# Fitting a minibinder to a HicB family antitoxin

Let us begin with a phenylalanine. It sits on a strand of our target, a HicB family antitoxin of a type II toxin-antitoxin system from Eubacteriales Family XIII. Incertae Sedis. The site around it includes a second phenylalanine, several acidic side chains, and a helix that offers a methionine and a leucine.

Here is the target: MKYVYPAVLKKDDDGYFISFPDLQNCFTEGEDLSDAIAMAEDVLCLTLYNMEITGESIPEPSDIKEIQPKENETITLICCDTMEYRTYYNSKAVKKTVSIPEWMNEEATAKGINFSALLQESIAEKLGYKVSDNKK

And here is our starting design, an 85-residue minibinder: MELEFRVDVTVTDDDRTVTATAPGAVVRVHRSRDRLVIAARRREDSEDIAFLITIDPDGNVRVRVFTADGLDVVEGDVTVTVTFV

Predicted complex (target, then binder):
Amino acid sequence: MKYVYPAVLKKDDDGYFISFPDLQNCFTEGEDLSDAIAMAEDVLCLTLYNMEITGESIPEPSDIKEIQPKENETITLICCDTMEYRTYYNSKAVKKTVSIPEWMNEEATAKGINFSALLQESIAEKLGYKVSDNKK
Amino acid sequence: MELEFRVDVTVTDDDRTVTATAPGAVVRVHRSRDRLVIAARRREDSEDIAFLITIDPDGNVRVRVFTADGLDVVEGDVTVTVTFV
Repeated sequence: MKYVYPAVLKKDDDGYFISFPDLQNCFTEGEDLSDAIAMAEDVLCLTLYNMEITGESIPEPSDIKEIQPKENETITLICCDTMEYRTYYNSKAVKKTVSIPEWMNEEATAKGINFSALLQESIAEKLGYKVSDNKK
Repeated sequence: MELEFRVDVTVTDDDRTVTATAPGAVVRVHRSRDRLVIAARRREDSEDIAFLITIDPDGNVRVRVFTADGLDVVEGDVTVTVTFV
């Protein structure tokens, strides 16, 4: 789904801070202007995608004319397409967050166990798939 | 300024985001471009404090702190511990 939200860019000595007035916890930084815009697009898409998959109500974007920038702030519009974002993640890899006992994490990490590889092998076996290198 | 948050954070390789919520804070962990980004916010009736931690490929850590009055950049020692759970 396509979205456009206003963002506030604040320049400082070390680059830019970017925040979205309409979205809670939607902010990032960039080293220069081009990096800041790319980082802003990333966090906007991420935030809206998470709202889509959780079924959370998505706030309507503010009218850019109603946002009053402070000194050293610039208002810009950031675009994002969550359908394109979904296609990118669905076609590459799916990530899962899991919880394990602390002692298990410490011991496995100390032994250099690759958690991602172990999990994929176990899931493939349960599904009846071949575990060999089938993807390039 | 020194800030201490008790937050359980889960970070997976190649995942662009992990969202974890701790008491009194919303924590977001994701990869953007070549950086690991940790964003957390605590919003209360009289407090609105948020921070942004970025870690580049070389392991350099940058911390920024936002307050209710706007965007502040704070330099300080921050210990970031990442535990795979």

That first phenylalanine is target F27, and the binder faces it with a sheet of strands. At each step we make one or more replacements in the running best and keep them only if the variant comes out ahead. All structures here are computed, and every effect on binding is a judgment drawn from a model's assessment of the interface, with nothing measured.

## 1. R43I

We start on strand 4 of the binder, where R43 only grazes target Q24, and try isoleucine. The prediction comes out about level. Isoleucine grazes the same residue, which suggests that the charge matters little here. The starting design remains the running best.

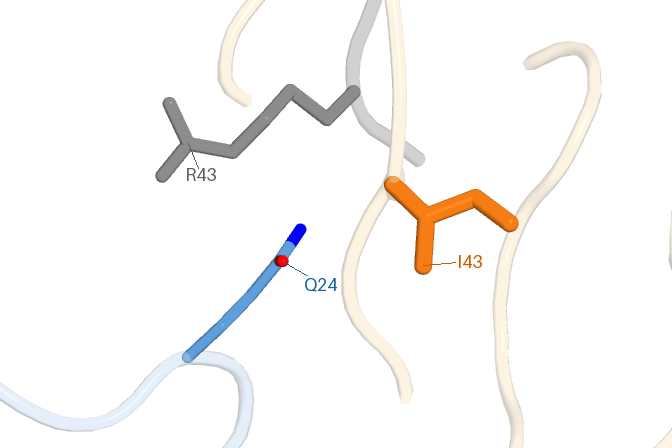
Binder R43I beside target Q24, with the old side chain in gray, the new one in orange and target residues in blue. In every panel, a dashed line is a polar contact in that particular model; the discussion ignores those that don't recur across predictions.

## 2. S32I

Binder S32, on strand 3, rests against target M39 and hydrogen-bonds to D42. With isoleucine there, the variant falls behind in the prediction, and we drop it. It has no reliable placement on the target; the lost hydroxyl and the added branched bulk could both be responsible.

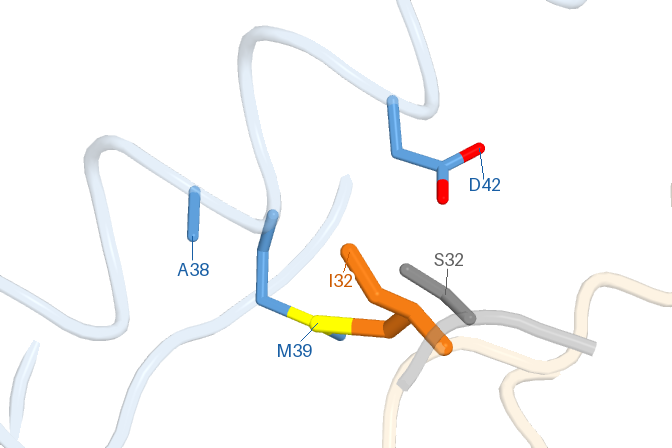
Binder S32I with target A38, M39 and D42.

## 3. L71E

Now we give glutamate to binder L71, a loop residue lying against target F17. The two designs roughly tie in the prediction. The binder shifts, and E71 forms salt bridges with target K10 and K70, perhaps trading a hydrophobic contact for charge pairs of similar worth. Leucine stays.

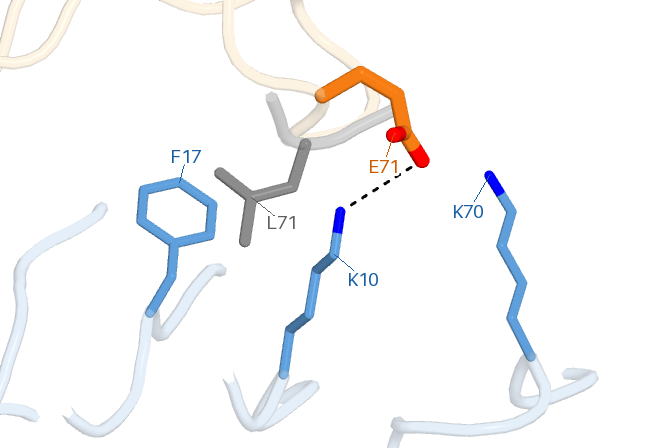
Binder L71E with target K10, F17 and K70.

## 4. V26R, R33W, V37A and R64H

Four binder residues change together. V26 and V37 brush target N25 and M39, respectively; R33 lies on target A38 and M39; and R64 pairs with target D12 and E29 while touching D14. This variant comes out far behind in the prediction and is discarded. No convincing complex forms. Losing the R64 salt bridges may contribute, but we cannot separate the four effects.

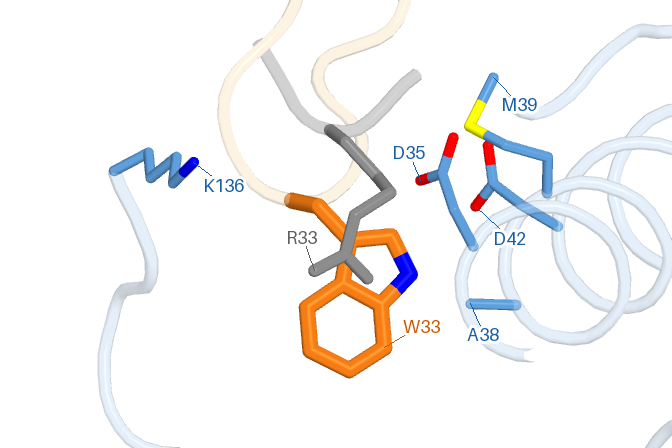
Binder R33W with target D35, A38, M39, D42 and K136.

## 5. A50Q

On strand 5, the binder's small A50 touches target F27. Glutamine in its place comes out ahead in the prediction, so A50Q enters the running best. Q50 still meets the ring, while the binder shifts and its R28 gains a hydrogen bond to the backbone of target N25. The longer side chain plausibly seats the sheet more favorably.

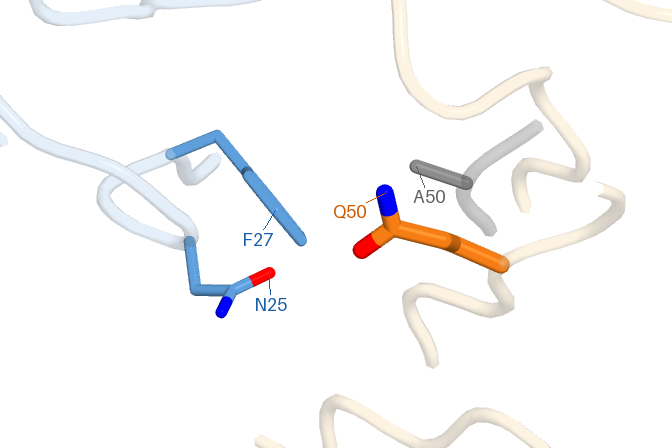
Binder A50Q with target N25 and F27.

## 6. R16W

In this pose, binder R16 on strand 2 hydrogen-bonds to the backbone of target Y88. We try tryptophan, and the prediction puts it behind. W16 finds no lasting partner, and as the binder moves, its F66 leaves target F27. Either loss could explain the result, so we keep arginine.

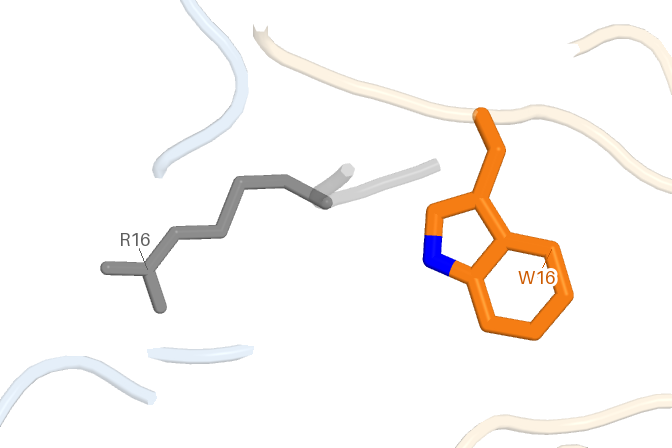
Binder R16W, with the old binder laid onto the new pose and no target residue near enough to draw.

## 7. R35Q

Binder R35, on strand 4, forms a salt bridge with target D35 and leans on M39. What does neutral glutamine do here? It lands far behind in the prediction, with no dependable pose. Arginine probably supplies both the charge and the reach that this acidic part of the helix calls for, and it stays.

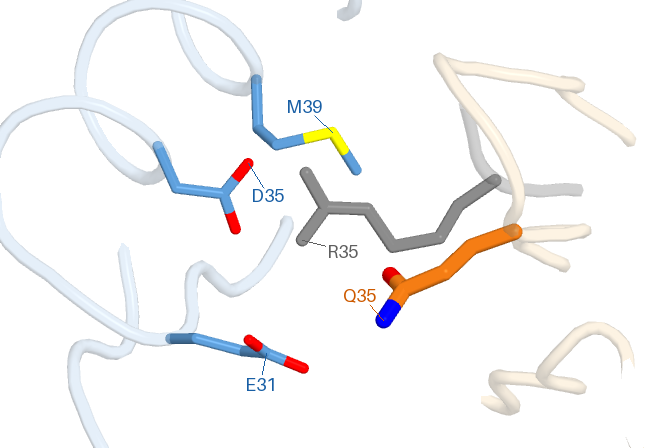
Binder R35Q with target E31, D35 and M39.

## 8. R16F, R33Y, R64Y and L71F

Here four binder positions turn aromatic. R16 bonds to the backbone of target Y88, R33 meets target D35, A38, M39 and D42, R64 engages target D12, E29 and F17, and L71 skims target K70. The set comes out behind in the prediction and is left aside. Its placement is uncertain. Removing three arginines opposite an acidic site may be costly, though no single replacement can be blamed.

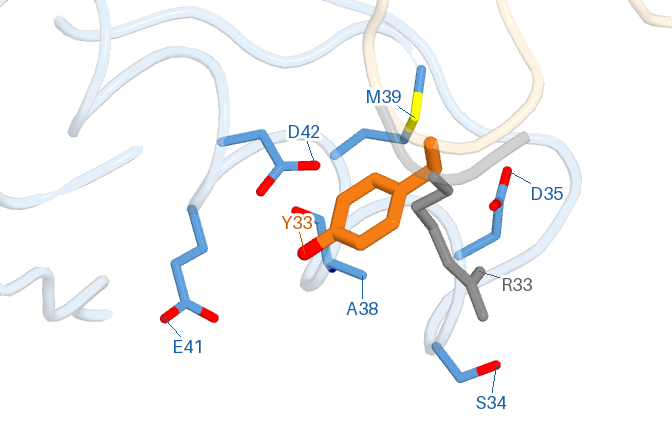
Binder R33Y, laid onto the earlier design's pose, near target D35, A38, M39 and D42.

## 9. L52T

Binder L52, on strand 5, spans target F27, T28 and E29. Threonine at this position trails in the prediction, and the complex cannot be modelled with confidence. A shorter, more polar side chain presumably covers this stretch of strand less well. We retain leucine.

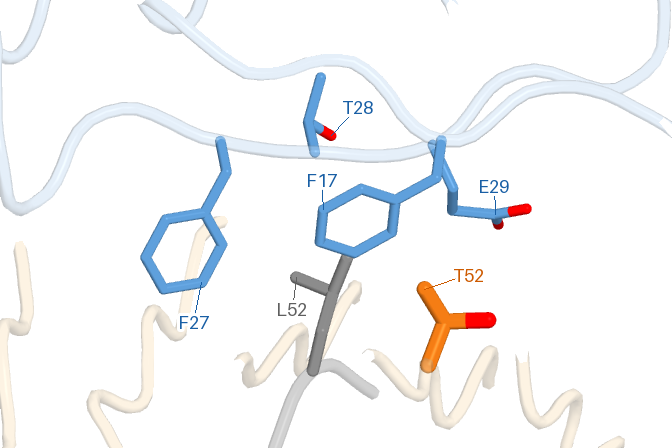
Binder L52T with target F17, F27, T28 and E29.

## 10. R41E

Next we reverse the charge of binder R41, on strand 4, which makes only glancing contact with target N25. The prediction hardly moves. E41 settles against N25 and hydrogen-bonds to its backbone, so an added contact need not bring an advantage. The running best is unchanged.

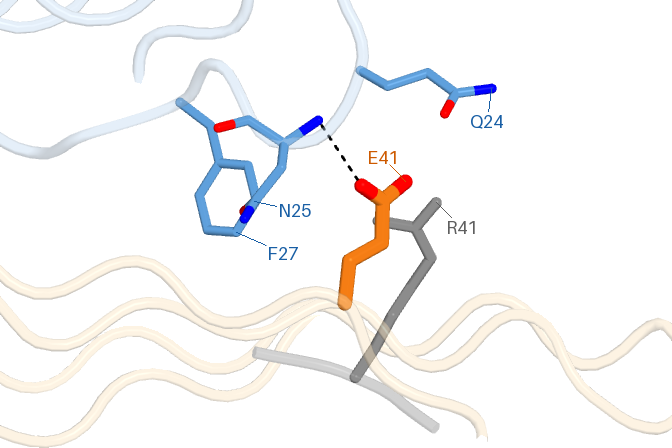
Binder R41E with target Q24, N25 and F27, the old binder laid onto the new pose.

## 11. H30K

Binder H30, on strand 3, lays its ring against target L46. Replacing it with lysine sends the design far behind in the prediction, and no trustworthy pose emerges. A compact, largely neutral ring likely suits this hydrophobic patch better than a flexible, charged chain. Histidine stays.

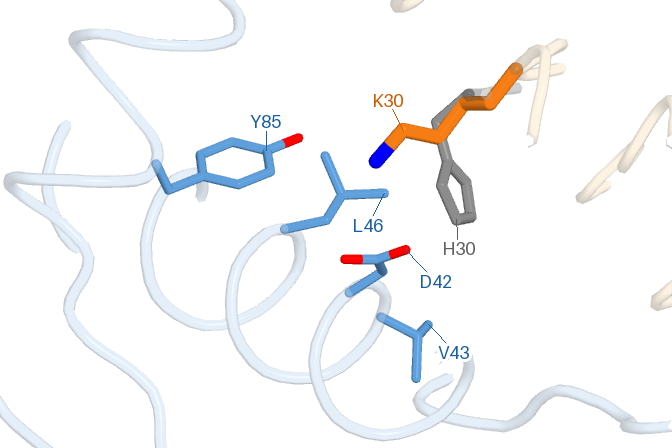
Binder H30K, laid onto the earlier design's pose, with target D42, V43, L46 and Y85.

## 12. R16F, R28Y, R33L and L71K

Binder R28 hydrogen-bonds to the backbone of target N25 and F27 and touches L46. It changes along with binder R16, R33 and L71, whose partners we met in step 8. The combination finishes behind in the prediction and is dropped. In a shifted pose, F16 and K71 have no stable contacts, Y28 just brushes target N25 and N50, and L33 keeps only target A38 and M39. The lost polar contacts may add up.

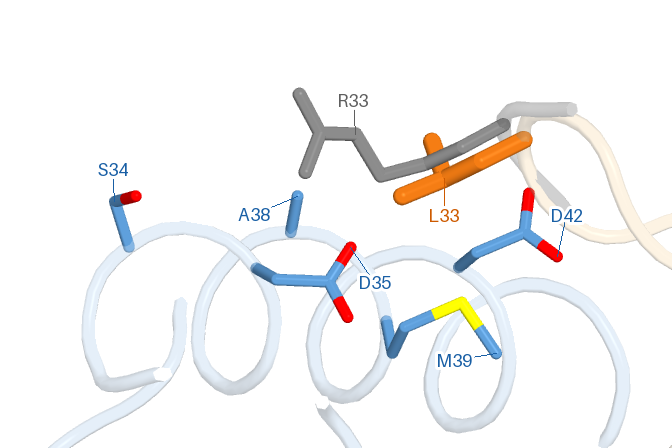
Binder R33L with target S34, D35, A38, M39 and D42.

## 13. R28Y

Now take R28Y alone, replacing the strand 3 arginine that reaches target N25, F27 and L46. It too comes out behind in the prediction. The binder shifts, and tyrosine rests on target N25 without the backbone bonds or the L46 contact. The rigid ring seems a poor fit for this space, and we do not keep it.

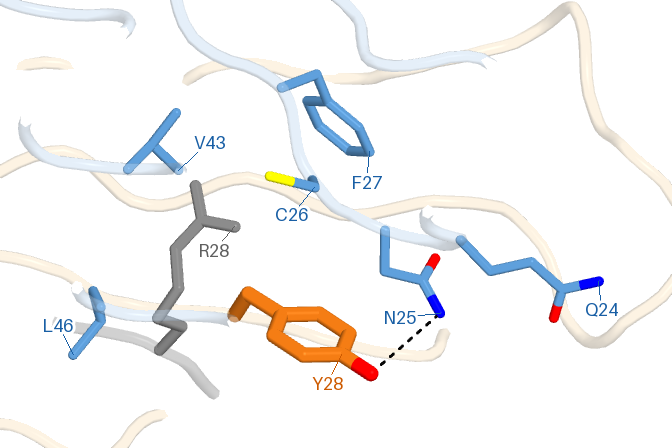
Binder R28Y near target N25, F27, V43 and L46.

## 14. R28Y, R33T, R62E and F66P

This step combines R28Y with R33T, opposite the target helix, and two replacements on binder strand 6. There R62 pairs with target E29 and bonds to the D14 backbone, while F66 touches target F17 and F27. The prediction places the variant far behind, without a credible complex, and we discard it. Glutamate may repel the target's acids and proline may disrupt the strand, but neither is tested alone.

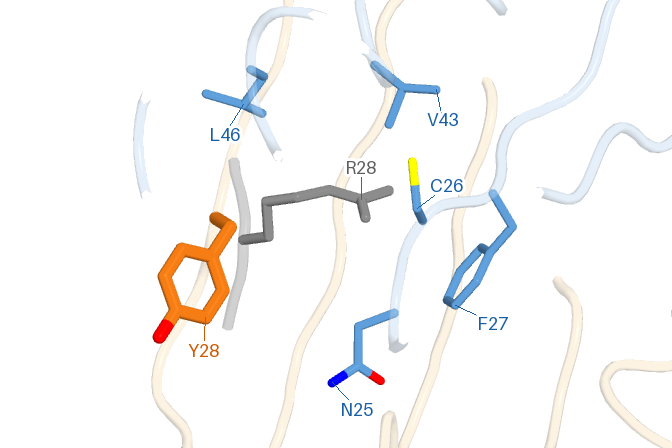
Binder R28Y, laid onto the earlier design's pose, near target N25, F27 and L46.

## 15. F5V

Binder F5, on strand 1, has no consistent contact with the target. Valine draws about even in the prediction. It makes no such contact either, as we might expect away from the interface, and the running best keeps phenylalanine.

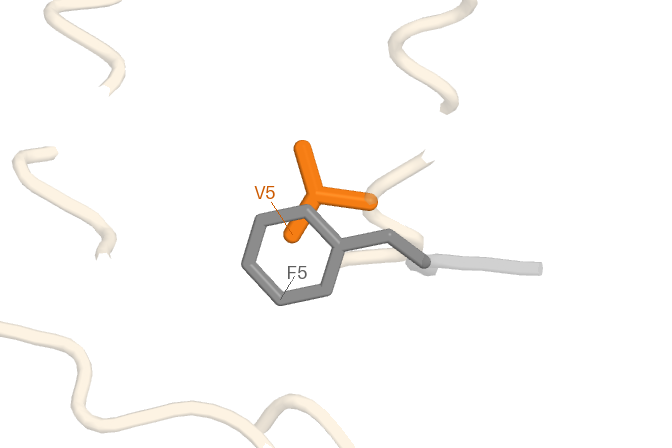
Binder F5V, with no target residue near enough to draw.

## 16. R33Q

We return to binder loop residue R33, which pairs with target D35, lies on A38 and M39, and bonds to D42 through its own backbone. Glutamine moves ahead in the prediction, and we carry it forward. Q33 gives up the salt bridge, keeps the packing and hydrogen-bonds to target D42. A shorter, neutral amide may fit better here, with binder R35 already available to pair with target D35.

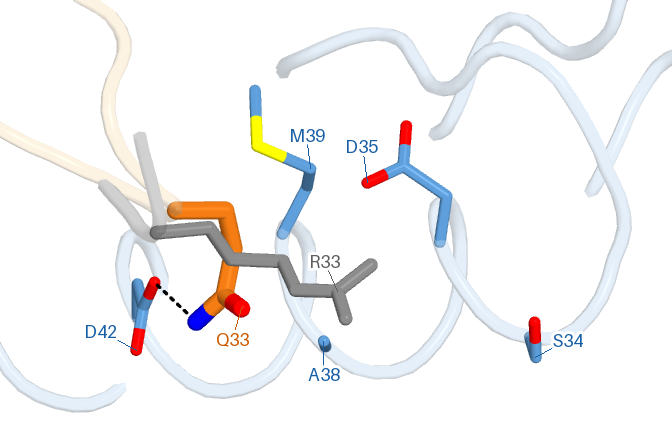
Binder R33Q with target S34, D35, A38, M39 and D42.

## 17. T17R, R28I, V29A and T54V

Binder T17 and V29 have no regular target partners. R28 bonds to the backbone of target N25 and touches L46, and T54, on strand 5, touches and hydrogen-bonds to target E29. With all four replaced, the design comes out far ahead in the prediction and becomes the running best.

I28 and V54 retain the packing on target L46 and E29, respectively. R17 skims target Y89 and N90, and A29 skims target L46. Binder V26 and A39 gain backbone hydrogen bonds to target N25, and binder H30 gains contact with target D42. Perhaps smaller side chains on strand 3 let the sheet settle closer, but the credit belongs to the group.

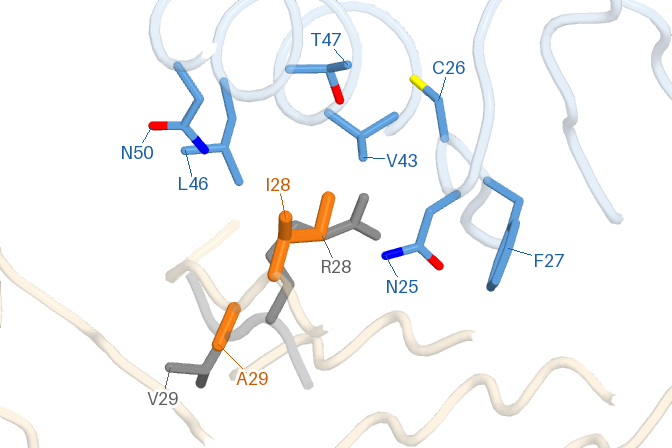
Binder R28I and V29A near target N25, F27, V43, L46 and N50.

## 18. S32A

Binder S32 now sits against target M39 and D42, hydrogen-bonding to the latter. Alanine, which simply removes the hydroxyl, drops behind in the prediction. Both packing contacts survive, but the bond is gone. Together with step 2, this suggests that the hydroxyl itself matters, and we keep serine.

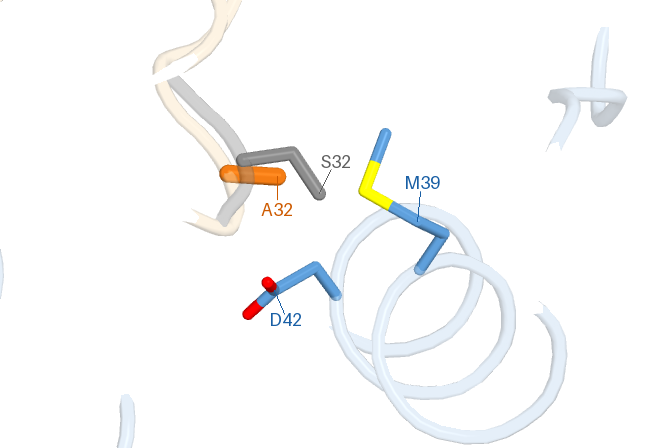
Binder S32A with target M39 and D42.

## 19. F66Y

Binder F66 lies against target F17 and F27, and tyrosine adds a hydroxyl to its ring. In the prediction, this variant ends up behind. Y66 holds only target F17, and several other contacts disappear, including the backbone bond from binder A40 to target N25. The polar tip probably fits poorly among these rings, so phenylalanine stays.

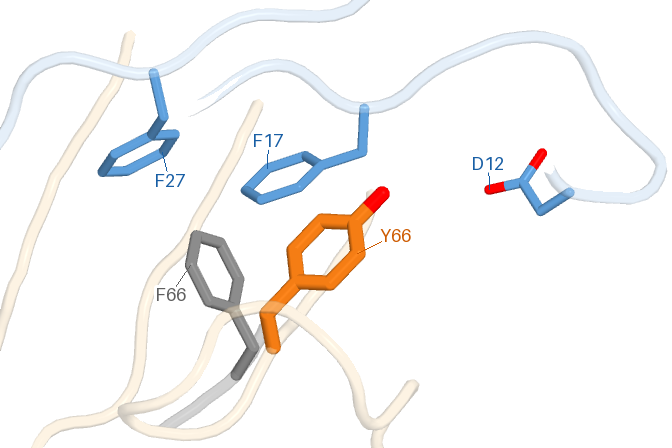
Binder F66Y with target D12, F17 and F27.

## What this target wants

The overall best is the design from step 17, carrying T17R, R28I, V29A, R33Q, A50Q and T54V. It comes out far ahead of the start in the prediction, with a confidently modelled interface.

Its sequence is: MELEFRVDVTVTDDDRRVTATAPGAVVIAHRSQDRLVIAARRREDSEDIQFLIVIDPDGNVRVRVFTADGLDVVEGDVTVTVTFV

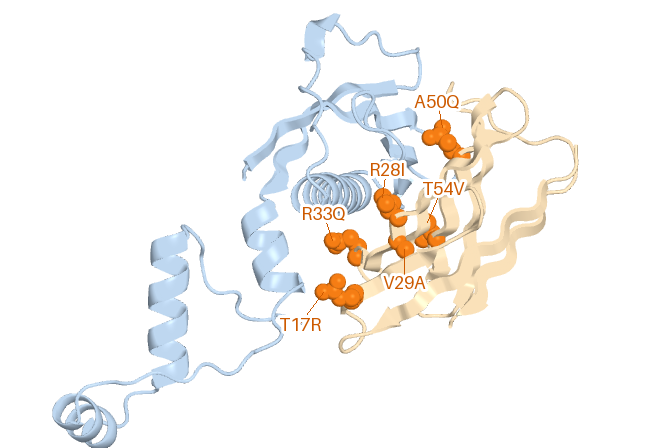
The whole final complex, with the target in pale blue, the binder in pale orange and side chains that differ from the start as orange spheres.

So what do the predictions favor? Around target F17 and F27, they favor hydrophobic cover from binder L52 and F66, with glutamine at binder position 50 against F27. Along the target helix, they favor the ring of binder H30 against L46, and neutral hydrogen-bond donors, S32 and Q33, facing target D42. Aliphatic residues at binder positions 28 and 54 accompany added backbone bonds to target N25, although their support comes only from a group of replacements.

The target's acids are met by arginines. The evidence is clearest for binder R35, opposite target E31 and D35. Binder R62 and R64 between them pair with target D12, D14 and E29, but neither is replaced alone. Binder positions 5, 41, 43 and 71 each tolerate the single replacement tried.

In the binder, the predictions argue against tryptophan at 16, tyrosine at 28, lysine at 30, losing the hydroxyl at 32 or the charge at 35, and bringing hydroxyl groups to 52 or 66, where the target presents its two phenylalanines.